Designing a minibinder against beta-hydroxyacyl-ACP dehydratase

The target is a bacterial beta-hydroxyacyl-ACP dehydratase.

Target sequence: MTQAIPHRPPFLFVDRIAEQGEGRIVTERTFRPDEAFFAGHYPGSPLTPGVLLCEACFQTGAILLMAQRAQNDNEGADGGGAAPNRSPAVAARSVPMLTRIQDAKFRNSVLPGETCRLEVTLDEKMGNAYLMTGKVTSGARKVLTVQFIVALIEPGKA

Starting binder sequence: SKEFSMTSESIIEILIKNGFSKEEAEIRLEVFFAVDSLGPERAVEFFKEEGKPELAKTPEEAAKYYLQVKEALLKEEYEKLNN

Structure prediction before any mutation:
Amino acid sequence: MTQAIPHRPPFLFVDRIAEQGEGRIVTERTFRPDEAFFAGHYPGSPLTPGVLLCEACFQTGAILLMAQRAQNDNEGADGGGAAPNRSPAVAARSVPMLTRIQDAKFRNSVLPGETCRLEVTLDEKMGNAYLMTGKVTSGARKVLTVQFIVALIEPGKA
Amino acid sequence: SKEFSMTSESIIEILIKNGFSKEEAEIRLEVFFAVDSLGPERAVEFFKEEGKPELAKTPEEAAKYYLQVKEALLKEEYEKLNN
Repeated sequence: MTQAIPHRPPFLFVDRIAEQGEGRIVTERTFRPDEAFFAGHYPGSPLTPGVLLCEACFQTGAILLMAQRAQNDNEGADGGGAAPNRSPAVAARSVPMLTRIQDAKFRNSVLPGETCRLEVTLDEKMGNAYLMTGKVTSGARKVLTVQFIVALIEPGKA
Repeated sequence: SKEFSMTSESIIEILIKNGFSKEEAEIRLEVFFAVDSLGPERAVEFFKEEGKPELAKTPEEAAKYYLQVKEALLKEEYEKLNN
């Protein structure tokens, strides 16, 4: 299970992290022929729904933000000493929340059995909001480019 | 290959095409993002914390709004790719 985000099967659309660096992450997802959404999309002509390709990008972006935040909080420049005994990550359990789709352009379809590569980059930080670009490819084919905004939201106390 | 594009604004338009008022569509999109990110129960708690309990009052209502958006988007994609 991916511990960086709350999504779980069958709503988890990330199989593995292939690459990860500063402000950039690449994940992979194989859309298996037996997945339930192919039965209704579309009978006789199965295609991966575009909204699910976007969802895979959103989840990939959320993983990047949570990993980047955990790295900043836990490794602290001071070596984790006494002063930050309660790290901000523990005290402020923020969650990534999609707040806007600025642009999503679908260029090619994804057939059952294809493995997509999803590259997400952080373009800009605007307070607690992060502008991100996702690019999805299947082999040499460009499938989707999506620009979206994810905010790190601190759950309030009831 | 056919091209299909989407923005938050075009999602609102798609929802209106599917019978929602503009206000109803805006509510559904906001709930859609929250449910997509947090799940329906935590989305409702979040709306209360943000002073917006009217967006969705129960997890069942939040999940319903999420599905309405998802179904409208799937329908729109089908129409664009097959017309």

All structures and binding effects described here are computed by a prediction model, not measured in a laboratory.

1. Problem: In the starting binder, our first reference, S37 touches target M97 and hydrogen-bonds to the backbone of target L98, while Y78 rests against target Y42 and bonds to it through its own backbone. What does S37->L + Y78->M do? Solution: It is expected to reduce affinity greatly. No reliable binding mode emerges. Leucine cannot make serine's side-chain hydrogen bond, which may contribute.

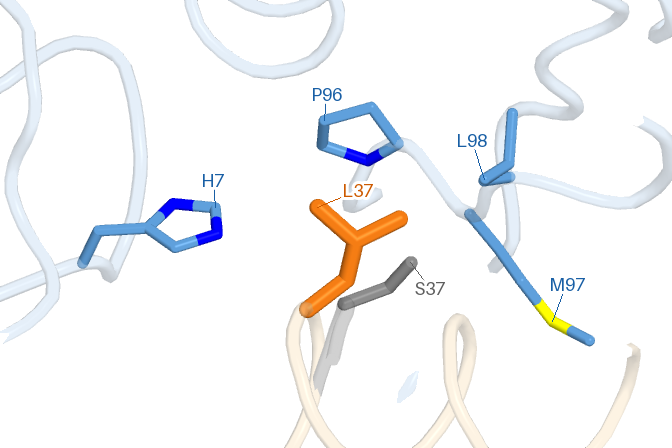
S37->L near target M97 and L98, with the old side chain gray, the new one orange and target residues blue. In every panel, a dashed line is a polar contact in that particular model; only those that persist from model to model count as bonds in the text.

2. Problem: Binder E3 grazes target F106 and R107, and F4 pairs backbones with target F106 and leans on it. F46 contacts target M97 and I153, while E77 touches target P49 and hydrogen-bonds to the backbone of target G50. How does E3->W + F4->M + F46->V + E77->L fare? Solution: The calculation strongly disfavors it and cannot place the binder with certainty. Losing two aromatic contacts and a polar anchor is a plausible cause.

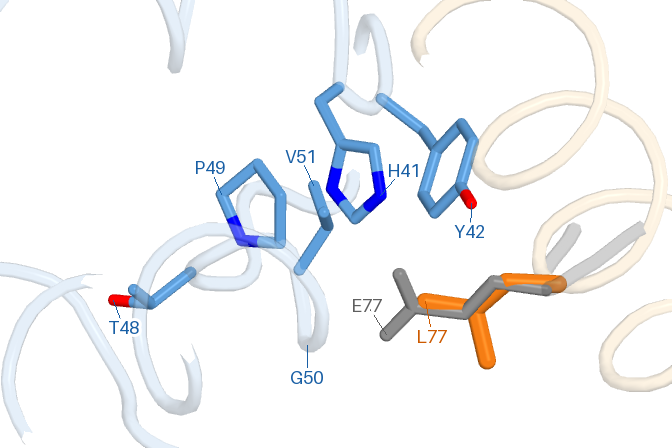
E77->L, overlaid on the reference pose, near target P49, G50 and V51.

3. Problem: Binder N-terminal residue T7 lies against target Q102, and L74, in helix 4, against target P49 and V51. What follows from T7->N + L74->E? Solution: The pair is predicted to stabilize the complex, and this candidate becomes the reference. Both positions keep their partners, and E74 adds contact with target H41 and a hydrogen bond from its backbone to target Y42. This closer fit to the target loop may explain the gain, although binder E77 slips off target P49.

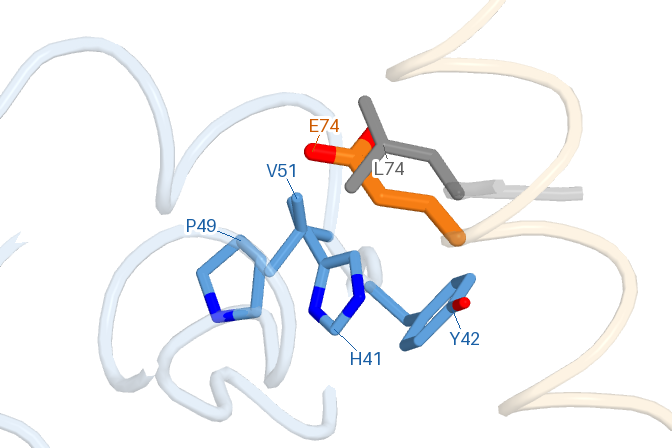
L74->E beside target H41, Y42, P49 and V51.

4. Problem: Binder M6 pairs backbones with target A104 and touches target F106. D36 sits near the similarly charged target E55, K70 contacts target V51 and L52, and L81 has no lasting partner. What about M6->A + D36->N + K70->H + L81->M? Solution: These substitutions are expected to enhance affinity and are carried forward. N36 and H70 both hydrogen-bond to target E55, A6 retains only the backbone pairing, and M81 brushes target F106 and R107. Relief of charge repulsion may outweigh the lost packing.

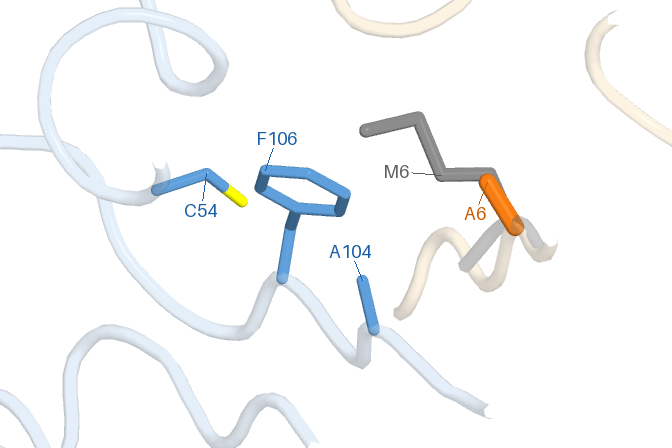
M6->A beside target C54, A104 and F106.

5. Problem: Binder F4 pairs with target F106, F32 covers target V51 and E55, A34 meets target M97, and E41 forms a salt bridge with target R8. How does F4->H + F32->Y + A34->D + E41->K compare? Solution: Severe destabilization is predicted, with no dependable pose. An acid against methionine and a lysine facing arginine are both possible culprits.

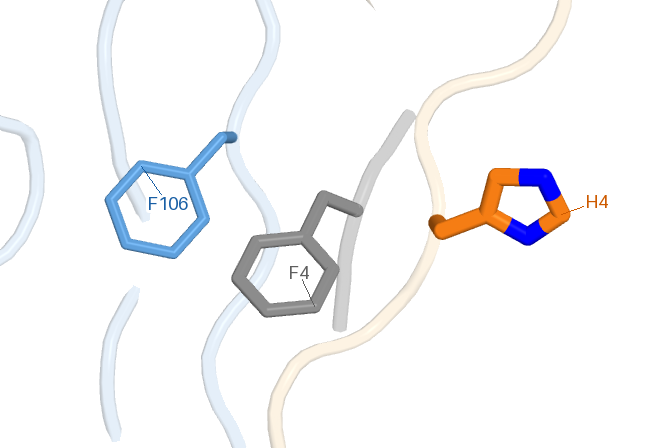
F4->H next to target F106.

6. Problem: Binder A6 and S8 pair with the backbones of target A104 and I101, respectively. E41 bridges to target R8, and H70 contacts target V51, L52 and E55. What comes of A6->I + S8->R + E41->D + H70->M? Solution: The candidate is heavily disfavored by the calculation. Its placement is uncertain, so contacts offer no explanation, though the polar links at positions 41 and 70 may suffer.

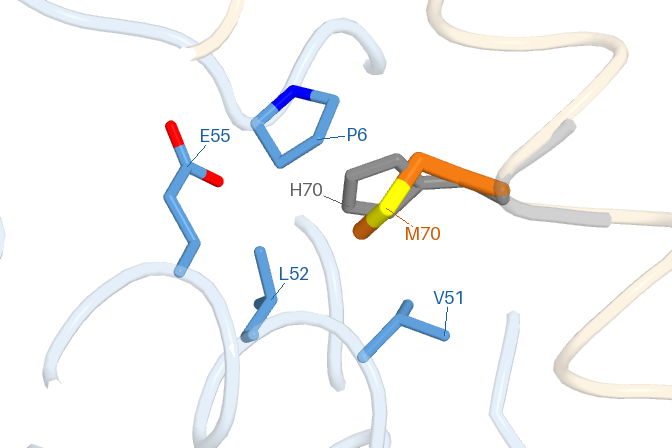
H70->M near target V51, L52 and E55.

7. Problem: Binder F4, A6 and S8 run along the target strand at F106, A104 and I101, and binder N36 hydrogen-bonds to target E55. What is the effect of F4->Y + A6->F + S8->E + N36->F? Solution: It is expected to reduce affinity. Yet the backbone pairing survives, F6 nestles among target C54, I101, A104 and F106, E8 forms a salt bridge with target R100, and F36 meets target E55, F58 and L98. These additions do not explain the decline, but phenylalanine may be too bulky at position 36.

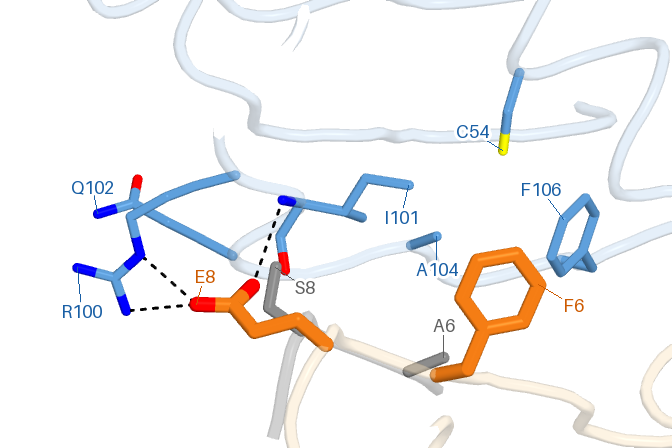
A6->F + S8->E with target C54, R100, I101, A104 and F106.

8. Problem: Binder N7 touches target Q102, F32 covers target V51 and E55, G39 has no regular partner, and E41 pairs with target R8. What happens with N7->L + F32->V + G39->L + E41->W? Solution: The complex is predicted to be greatly destabilized. The binder docks differently, with L7 on target V14, R16 and I17, V32 on target M66, L39 on target E55, and W41 unengaged. Losing the salt bridge and a flexible loop glycine may undermine the original arrangement.

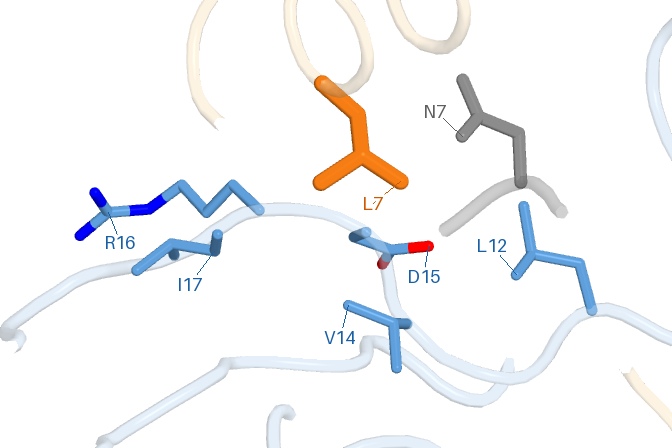
N7->L near target V14, R16 and I17, with the reference binder overlaid on the candidate's pose.

9. Problem: Binder K2 skims target F106 and R107, N36 bonds to target E55, E49 touches target P155, and Y78 leans on target Y42. How does K2->Y + N36->H + E49->R + Y78->M do? Solution: The calculation disfavors it by a wide margin. Y2 spreads along target F106 to S109, H36 meets target E55, F58 and L98, R49 touches target G156, and M78 stays on target Y42. Lost hydrogen bonds, from position 36 to target E55 and from binder E50 to target G156, may be part of the cost.

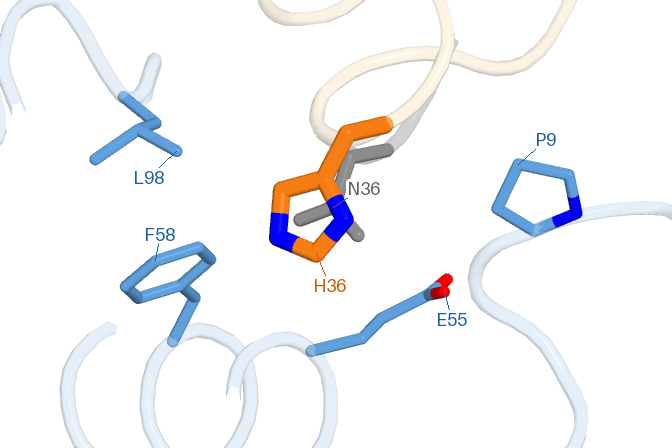
N36->H among target E55, F58 and L98.

10. Problem: Binder E3 now forms a salt bridge with target R107, F4 pairs with target F106, N7 touches target Q102, and E77 bonds to the backbone of target G50. What does E3->D + F4->V + N7->M + E77->R bring? Solution: A steep reduction in affinity is expected, and no convincing complex appears. Removing the ring at position 4 or reversing the charge at 77 could be responsible.

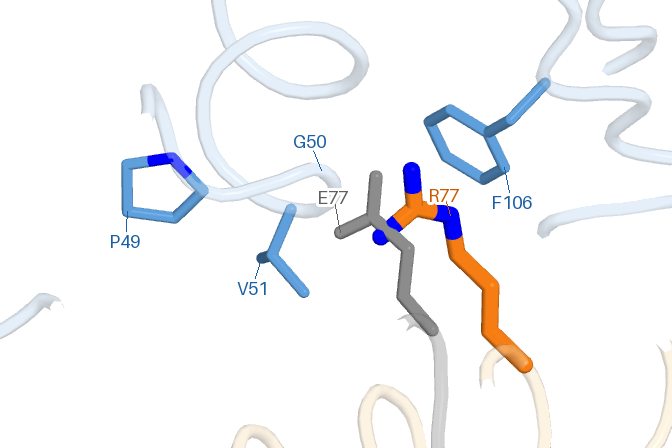
E77->R near target P49, G50 and V51.

11. Problem: Binder E41 bridges to target R8, while E74 engages target H41, Y42 and P49. What results from E41->Q + E74->L? Solution: The pair is predicted to destabilize the complex sharply. Q41 has no steady partner, and L74 touches only target P49 and V51. Losing the salt bridge and the hold on the loop probably matters, though their shares cannot be separated.

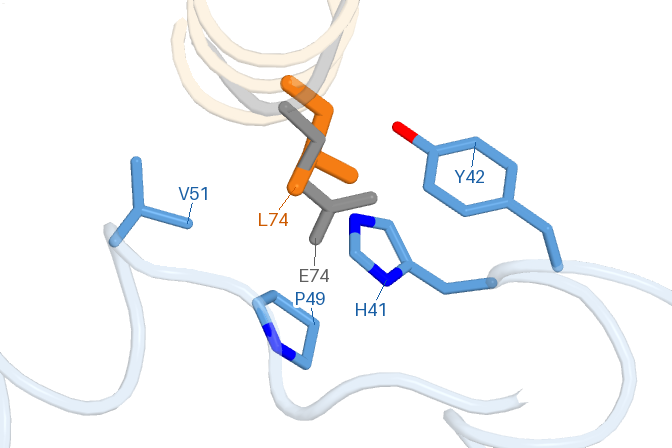
E74->L beside target H41, Y42, P49 and V51.

12. Problem: Binder S8 bonds to the backbone of target I101, E24 makes no lasting contact, F33 lies across target L98 to I101, and H70 contacts target V51, L52 and E55. Where does S8->D + E24->Q + F33->L + H70->K lead? Solution: It is disfavored by the calculation. D8 gains a salt bridge with target R100 and Q24 stays free, but L33 misses target R100 and K70 lacks the bond to target E55. Those losses may outweigh the new charge pair.

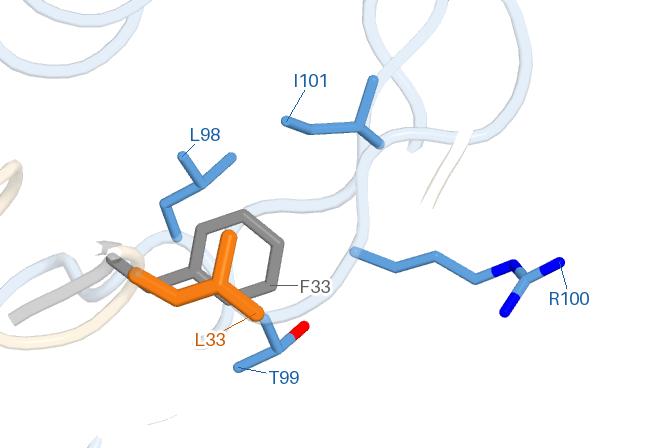
F33->L against target L98, T99, R100 and I101.

13. Problem: Binder H70 touches target V51 and L52 and bonds to target E55, while E74 meets target H41, Y42 and P49. What if H70->K + E74->L restores both starting residues? Solution: Reduced affinity is expected. K70 forms a salt bridge with target E55 but leaves target L52, and L74 lacks the backbone bond to target Y42. Histidine and glutamate together seem to seat helix 4 better.

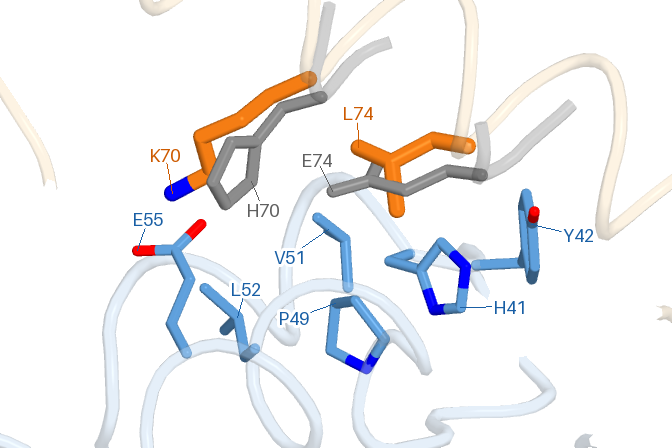
H70->K + E74->L with target H41, Y42, V51, L52 and E55.

14. Problem: Binder A6 offers only backbone pairing with target A104, and N36 hydrogen-bonds to target E55. How does A6->F + N36->V compare? Solution: The calculation favors it, making it the new reference. F6 keeps the pairing and settles against target C54, I101, A104 and F106, while V36 gives up the hydrogen bond and touches target E55 and F58. Added hydrophobic packing probably helps. Since candidate 7 also carries F6, any benefit seems to depend on the accompanying substitutions.

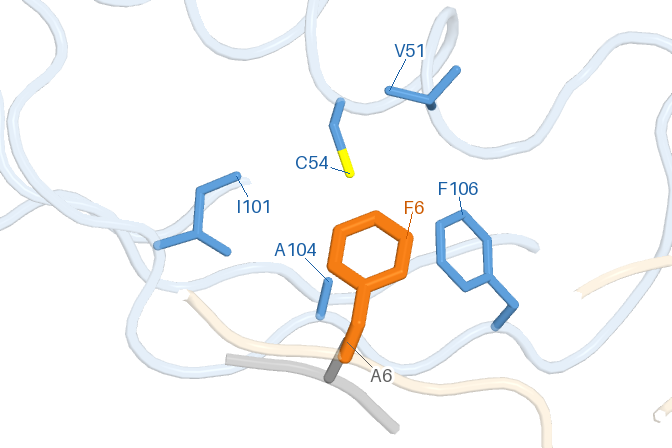
A6->F among target C54, I101, A104 and F106.

15. Problem: Binder F6 occupies the patch around target C54 and F106, F33 spans target L98 to I101, A34 meets target M97, and L73 touches target V51. What does F6->G + F33->R + A34->Y + L73->M do? Solution: It is predicted to destabilize the complex severely, leaving no trustworthy pose. Removing two aromatic anchors is a likely reason, and tyrosine may crowd position 34.

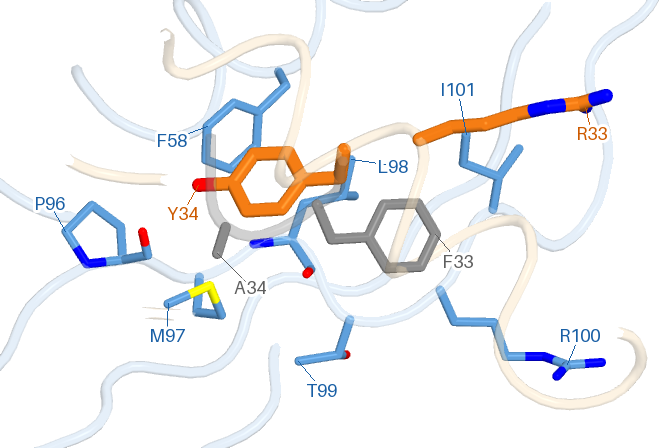
F33->R + A34->Y, overlaid on the reference pose, near target F58 and M97 to I101.

The best design is candidate 14, which the calculation strongly favors over the start. Relative to that sequence, it carries M6->F + T7->N + D36->V + K70->H + L74->E + L81->M.

Final binder sequence: SKEFSFNSESIIEILIKNGFSKEEAEIRLEVFFAVVSLGPERAVEFFKEEGKPELAKTPEEAAKYYLQVHEALEKEEYEKMNN

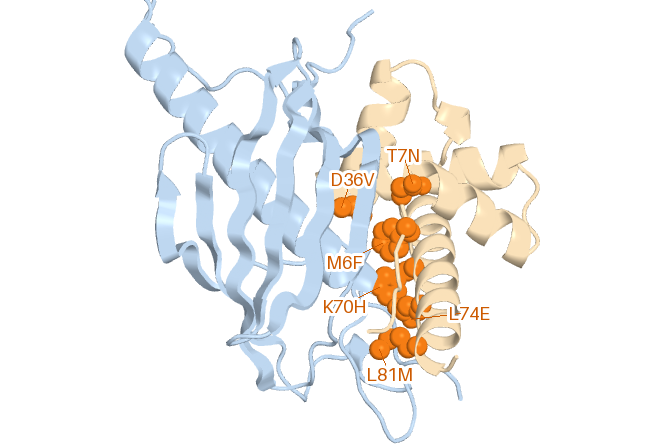
The final complex, with the target pale blue, the binder pale orange and side chains that differ from the start as orange spheres.

The predictions favor a binder whose positions 4, 6 and 8 pair backbones with the target strand from I101 to F106, with phenylalanine at 4 and 6 and serine at 8. In helix 2, they favor aromatic F33, small A34 and hydrogen-bonding S37 along target M97 to I101, plus a compact, neutral residue at 36 beside target E55. In helix 3, they favor glutamate at 41, which can reach target R8, and aromatic F46 on target M97 and I153. Helix 4 does best with H70 on target V51 and L52, E74 and Y78 at target Y42, and E77 bonding to the backbone of target G50.

The calculations argue against an acid or a ring at binder position 36, a charge at 8, leucine at 74, and replacing F4, F33, E41, E77 or Y78. Extra contacts alone do not ensure higher predicted affinity. Because every candidate combines substitutions, each single-position preference remains an inference.